Substitutions in a minibinder against 30S ribosomal protein S17e

Target, 30S ribosomal protein S17e: MGRIRSKDIKLLAFQLLATNKFTDNFEKNKILVEEMKLPLTKRMKNKVAGYVTRLVKNTQKVKDNISEDNFN

Starting binder: MEEEEEELLEMIEELIEKLEKLAKKKSRKTQEKVKAIIAAARAIIPIIRELRKRPGGKMKKEVRKAIRNRLKDAIEVLREAIEELEEEEE

Predicted complex (target, then binder):
């Protein structure tokens, strides 16, 4: 039970997403995750950054659809 | 398909309510973590509901997929957080 699981990465990514500091740029997000000094390996920190980046990109796709549809 | 997204949204709200009740029994540190998870899970909801209200708003396949994946991720995370808090009670 001391192993880091994929659900632990997703839980943390959601916690980080709430800060509203993350972008669709993986390299910037990786730096932000490193600054948080989490008790994770570098590999796991990179996975967290990847999930956060994907979440931001997915949200942006939905927002872009609103803007492009020229709603009446 | 769009009915499926609506069912996912309702499930998210139910899970959030349960998670909030469980978190009230926990430390302040745990409560802050739970608040962040809930805020992130809710972030997409008003955007999706706005899209559903607009007439003639056809969503691209990739947007529907992104919405579905984001909602399923939120549900999974909320359920896992509930399980973690329930295990801590014993």
């Amino acid at each position: 039970m001391g192993r880091i699981r994929s659900k632990d990465i997703k839980l943390l990514a959601f916690q980080l997403l709430a800060t509203n500091k993350f972008t669709d740029n993986f390299e910037k997000n990786k730096i932000l995750v490193e600054e948080m000094k989490l008790p994770l390996t570098k590999r796991m920190k990179n996975k967290v950054a990847g999930y956060v980046t994907r979440l931001v990109k997915n949200t942006q796709k939905v927002k872009d659809n609103i803007s492009e549809d020229n709603f009446n | 398909m769009e009915e499926e997204e609506e069912e996912l949204l309702e499930m998210i709200e139910e899970l959030i309510e349960k998670l909030e009740k469980l978190a009230k029994k926990k430390s302040r540190k745990t409560q802050e973590k739970v608040k962040a998870i809930i805020a992130a899970a809710r972030a997409i909801i008003p955007i999706i509901r706005e899209l559903r209200k607009r007439p003639g708003g056809k969503m691209k396949k990739e947007v529907r997929k992104a919405i579905r994946n984001r909602l399923k991720d939120a549900i999974e995370v909320l359920r896992e957080a509930i399980e973690e808090l329930e295990e801590e009670e014993e």

All structures and outcomes here are computed predictions, and none has been confirmed by experiment.

Design 1. Q: Binder A40 rests on target F14 and L17, I44 on target T59 and V62, and R54 on target F71, while E84 lies near the like-charged target D8. Is A40G+I44E+R54K+E84D a better binder than the starting design? A: No, it is predicted to be poorer, and the starting design stays. No reliable bound arrangement emerges. Trimming A40 and charging I44 may spoil nonpolar contacts along binder helix 2, though no substitution is tested alone.

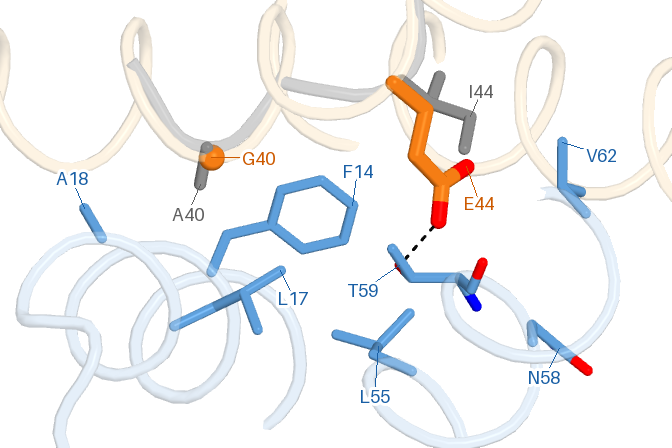
I44E+A40G near target F14, L17, T59 and V62, with old side chains gray, new ones orange and target residues blue. In every panel, a dashed line is a polar contact in that particular model; the description keeps to bonds found in a majority of the models.

Design 2. Q: In binder helix 3, N69 has no steady partner and E80 leans on target K7. How does N69E+E80D stack up against the starting design? A: Ahead of it in predicted binding, so both substitutions are kept. E69 hydrogen-bonds to target N58, and D80 touches target K7 and L11. Binder E83 gains a salt bridge to target K7, and binder L51 meets target N65. The helix may sit more snugly, through either change or both.

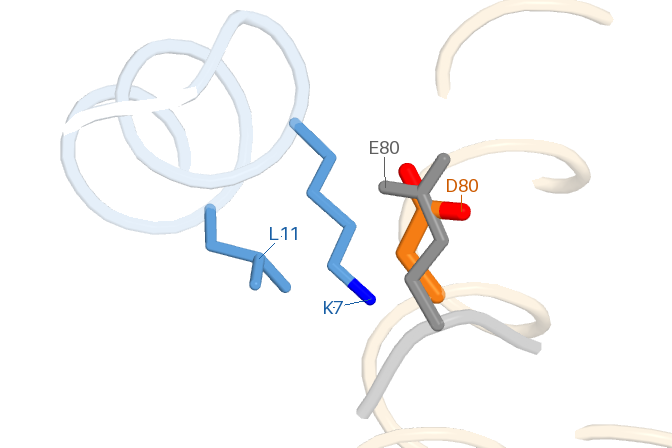
E80D beside target K7 and L11.

Design 3. Q: In binder helix 3, R70 grazes target F14, L17, L55 and T59. Binder D73 touches target F14, Y51 and L55, with a hydrogen bond to that tyrosine and a salt bridge to target R54. What does R70Y+D73L do to target engagement? A: Weaker engagement is predicted, and the pair is dropped. Y70 lies against target L17, L55 and T59, but binder I44 loses target T59. L73 keeps only target F14 and L55. Added hydrophobic surface probably cannot repay the lost polar bonds.

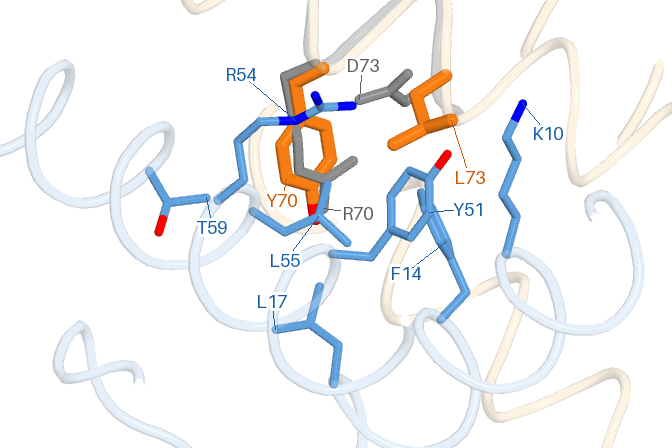
R70Y+D73L among target F14, L17, Y51, R54, L55 and T59.

Design 4. Q: Binder L51 touches target N65 and I66, A66 touches target N58, D73 bonds to target Y51 and R54, and E84 pairs with target R5 and K7. Is L51H+A66M+D73Q+E84K affinity-enhancing, affinity-reducing or neutral? A: Strongly affinity-reducing in the prediction, so it is discarded. The binder cannot be placed with confidence. Removing two acids that face basic target residues is a plausible cause, as is crowding by methionine.

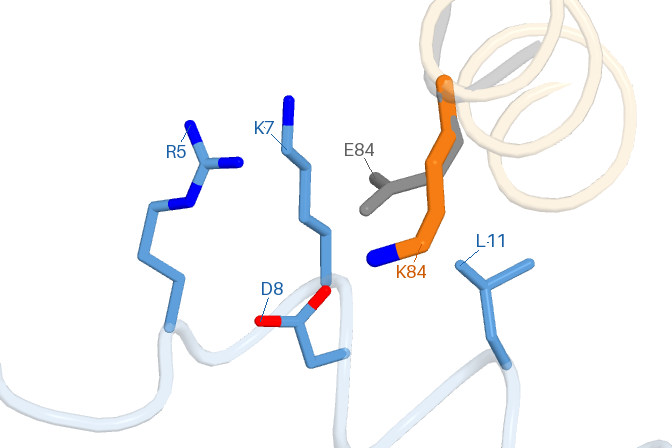
E84K near target R5, K7, D8 and L11.

Design 5. Q: Binder K33 touches target Q15, binder R54 bonds to target N65 and D69, E62 brushes target K61, and D73 pairs with the target's own R54. Weaker or stronger: the binder with K33N+R54K+E62L+D73R? A: Much weaker, as modelled, and it is not kept. No dependable complex is found. Arginine at 73 could turn a salt bridge into repulsion, although the other substitutions may contribute.

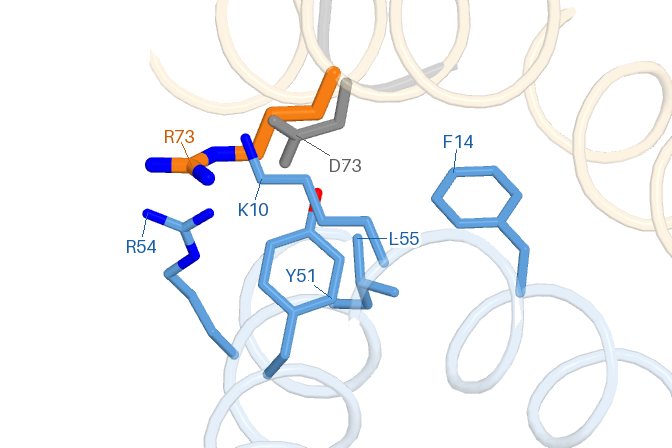
D73R laid onto the earlier design's pose, near target F14, Y51, R54 and L55.

Design 6. Q: In binder helix 3, I67 sits against target V62 and A74 against target F14. Does I67Y+A74D bind better than the best design so far? A: No, it is predicted to bind far more poorly, and design 2 stands. Its placement on the target is uncertain. Burying a carboxylate against a phenyl ring is likely to be costly, and tyrosine may be too bulky for position 67.

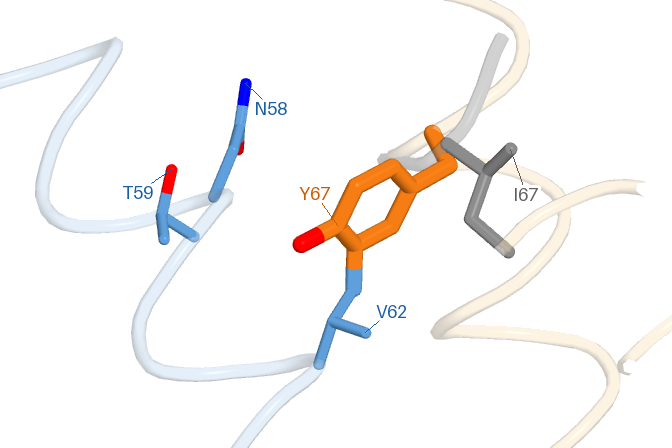
I67Y near target N58, T59 and V62.

Design 7. Q: Binder L51 in helix 2 contacts target N65 and I66, while K58 in the following loop has no lasting partner. How does L51A+K58R compare with the best design so far? A: It comes out ahead in the prediction and is carried forward. A51 still touches target I66, R58 has no steady partner either, and binder I44 loses target V62. These contacts do not explain the gain.

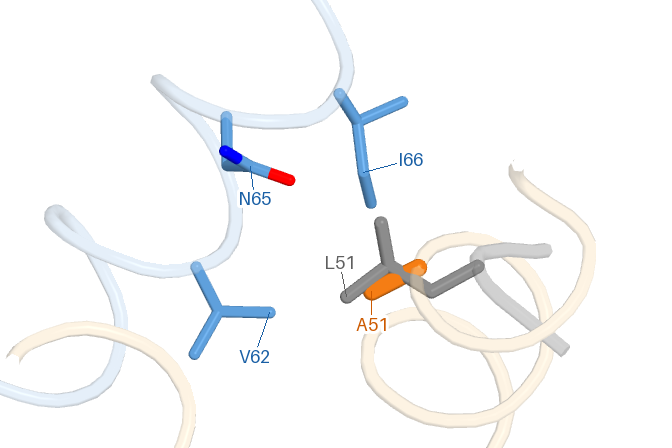
L51A beside target V62, N65 and I66.

Design 8. Q: In binder helix 3, A66 nestles against target N58 and K61, and E76 forms a salt bridge with target K10. What is the consequence of A66S+E76R for engagement? A: Much weaker engagement is expected, so both are set aside. S66 keeps only target N58, R76 puts a positive charge beside target K10, and binder E69 loses its hydrogen bond to target N58. Repulsion is a likely reason, though the polar serine may also fit less well.

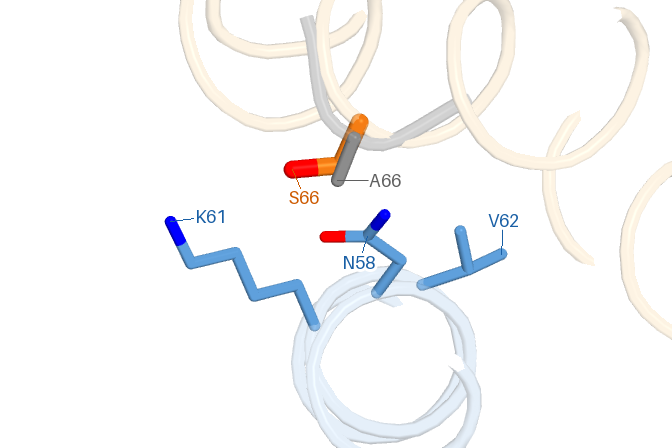
A66S near target N58, K61 and V62.

Design 9. Q: Along binder helix 3, V63 touches target V62 and N65, I67 touches target V62, E69 bonds to target R54 and N58, and A74 meets target F14. How should V63K+I67K+E69K+A74L be categorised for affinity? A: As sharply reducing predicted affinity, which leaves design 7 in place. No trustworthy binding mode appears. Lysines probably suit neither the nonpolar target V62 nor the positive target R54, and leucine may crowd target F14.

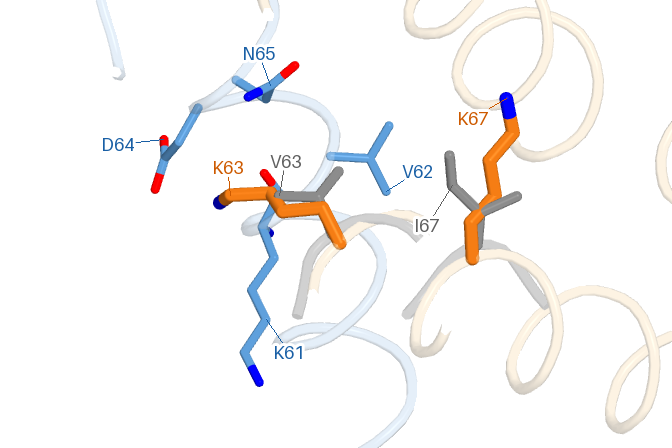
V63K+I67K laid onto the earlier design's pose, near target K61, V62, D64 and N65.

Design 10. Q: Binder E2 and E20 in helix 1 make no stable target contact. In helix 2, A41 skims target F14 and I47 touches target V62 and K63. Is binding weaker or stronger with E2P+E20L+A41S+I47L? A: Stronger, by prediction, and all four are kept. P2 and L20 stay out of the interface, S41 still skims target F14, and L47 touches target K63 and I66. Binder I44 regains target V62, while A51 loses target I66 and D73 sits less closely against target Y51. Repacking around L47 may help, but its share is not isolated.

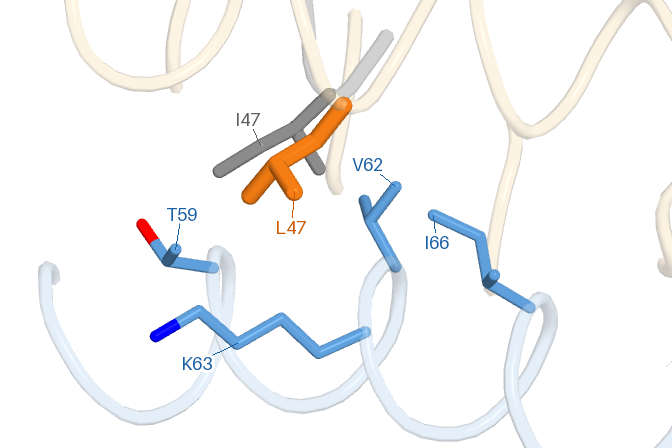
I47L among target T59, V62, K63 and I66.

Design 11. Q: Binder A36 in helix 2 touches target Q15, and E84 in helix 3 bridges to target R5 and K7 while lying near target D8. Does A36T+E84K make a better binder than the best design so far? A: No, a far poorer one is predicted, and it is dropped. T36 keeps target Q15, and K84 pairs with target D8 and touches target L11. Binder K33 loses target Q15, A40 loses target L17, and D73 loses its hydrogen bond to target Y51. The old bridges to target R5 and K7 appear to be worth more than the new one.

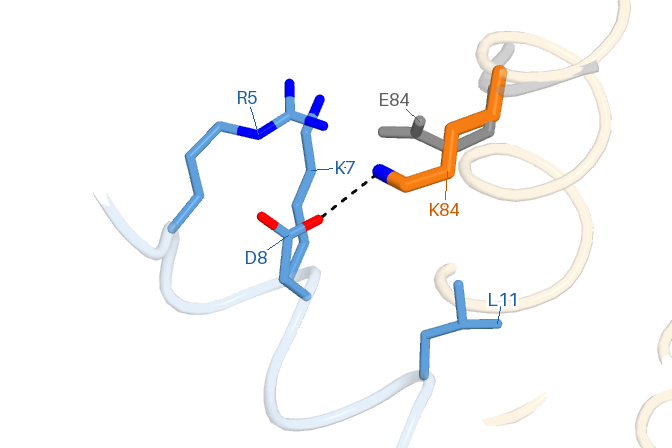
E84K beside target R5, K7, D8 and L11.

Design 12. Q: Binder I37 in helix 2 contacts target Q15, and R70 in helix 3 now hydrogen-bonds to target T59. Where does I37M+R70L stand against the best design so far? A: Behind it in modelled binding, so neither is kept. M37 reaches target L11 as well as Q15, and binder A40 gains target A18. L70 touches target N58, but its side chain cannot hydrogen-bond. Binder I44 loses target T59 and V62, and V63 also loses target V62, suggesting a looser middle to the interface.

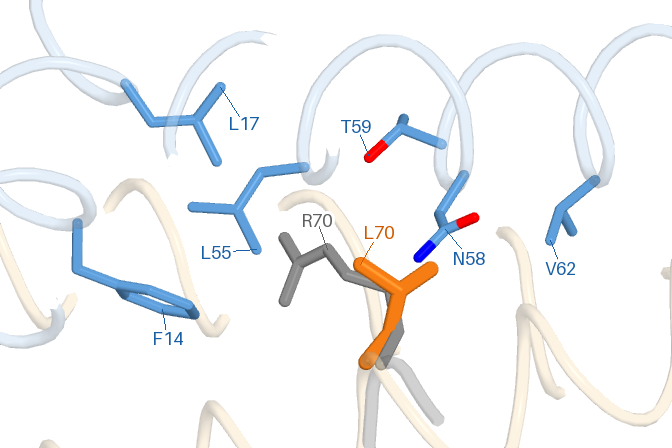
R70L near target L55, N58, T59 and V62.

Design 13. Q: Binder R70 bonds to target T59, and E87, late in helix 3, only brushes target K7. What happens to engagement with R70E+E87D? A: It is predicted to weaken greatly, and design 10 stands. E70 touches target L55 and still hydrogen-bonds to target T59, while D87 has no steady partner. Binder I44, A66 and E69 lose their links to target T59, K61 and N58, respectively. A hydrogen bond from position 70 seems insufficient, so arginine's reach or charge may matter too.

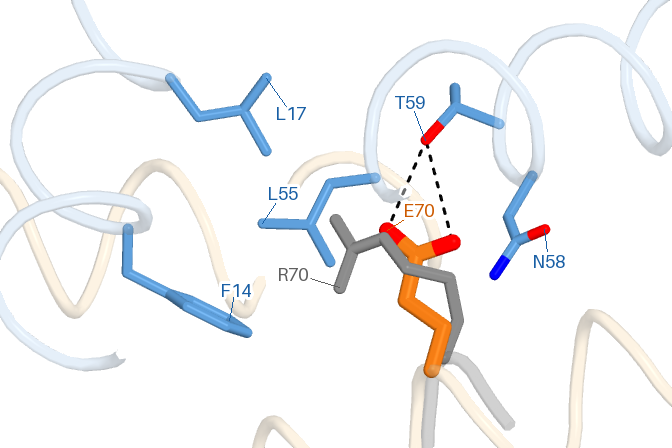
R70E near target F14, L55, N58 and T59.

Design 14. Q: Binder R54 in helix 2 currently has no consistent partner, and A74 in helix 3 lies against target F14. Does R54F+A74Q enhance affinity, reduce it or leave it alone? A: It greatly reduces computed affinity and is discarded. The complex is too uncertain for contacts to be read. Aspartate, leucine and glutamine at 74 all accompany this result, which suggests little room beside target F14, though each comes with other substitutions.

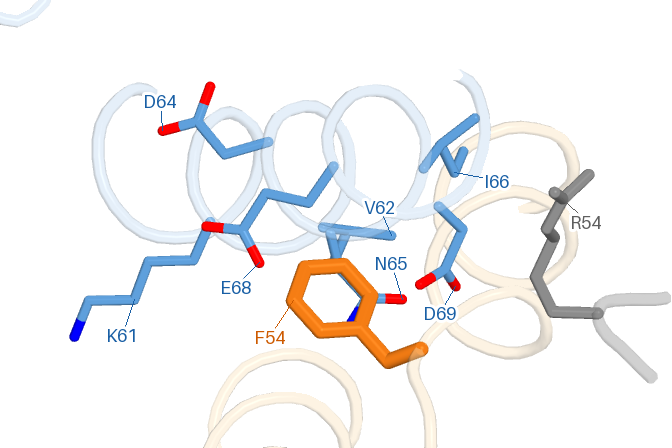
R54F laid onto the earlier design's pose, near target N65, I66, E68 and D69.

Design 15. Q: In binder helix 3, R70 hydrogen-bonds to target T59, whereas R79 has no regular target contact. Weaker or stronger with R70L+R79E? A: Weaker in the prediction, so the pair is left behind. L70 again touches target N58, and E79 finds no partner. Binder R54 gains a hydrogen bond to target N65, but I44 loses target T59 and V62, and L47 loses target I66. Every design replacing R70 separates binder I44 from target T59, so the arginine may support neighbouring packing.

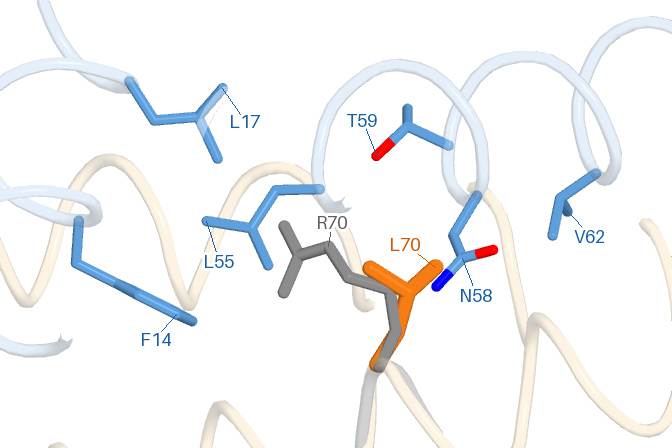
R70L among target F14, L17, N58 and T59.

Design 16. Q: Binder P55, at the end of helix 2, has no steady target contact, and V63 in helix 3 touches target V62 and N65. Is the P55L+V63A version a better binder than the best design so far? A: Yes, it is predicted to be better, and both are kept. Binder L55 lies against target N65, I66 and D69, while A63 retains target N65. Binder R58 gains a salt bridge to target D69, A51 regains target I66, and L47 picks up target V62 as I44 lets go of it. Leucine probably adds useful surface, and the smaller alanine may let this end settle closer.

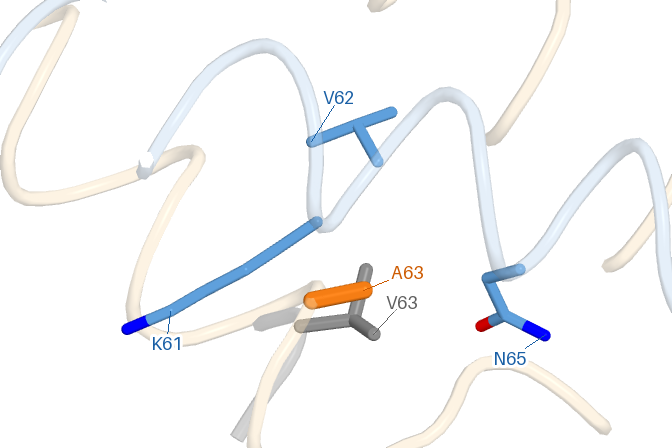
V63A beside target K61, V62 and N65.

Design 16 is the best overall, with predicted binding far better than at the start. It carries E2P+E20L+A41S+I47L+L51A+P55L+K58R+V63A+N69E+E80D.

Final binder: MPEEEEELLEMIEELIEKLLKLAKKKSRKTQEKVKAIIAASRAIIPLIREARKRLGGRMKKEARKAIRERLKDAIEVLRDAIEELEEEEE

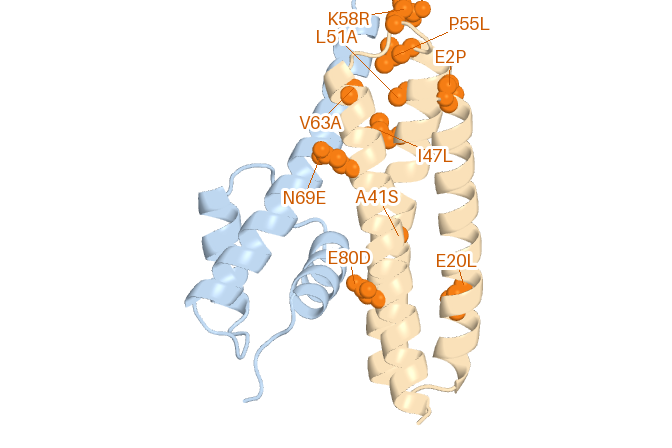
The whole final complex, with the target pale blue, the binder pale orange and side chains that differ from the start as orange spheres.

The predictions favor a binder that presents a nonpolar centre on helices 2 and 3. Small side chains suit the close spots: binder A40 and A74 against target F14, and A66 against target N58 and K61. Larger aliphatic ones at binder 44, 47, 55 and 67 cover target T59, V62 and I66, and binder V77 covers target K10, L11 and F14.

Around that centre they favor arginine at binder 70, bonded to target T59, and acids along helix 3: E69 for target N58, D73 for target Y51, E76 for target K10, and D80, E83 and E84 around target K7 and R5. Binder R58 and K60 in the loop complement target D69 and E68.

They disfavor positive charges in place of those acids, replacement of R70, larger residues at 74, and charges at 44 or 67. Because the substitutions always come in groups, each single-position preference remains an inference.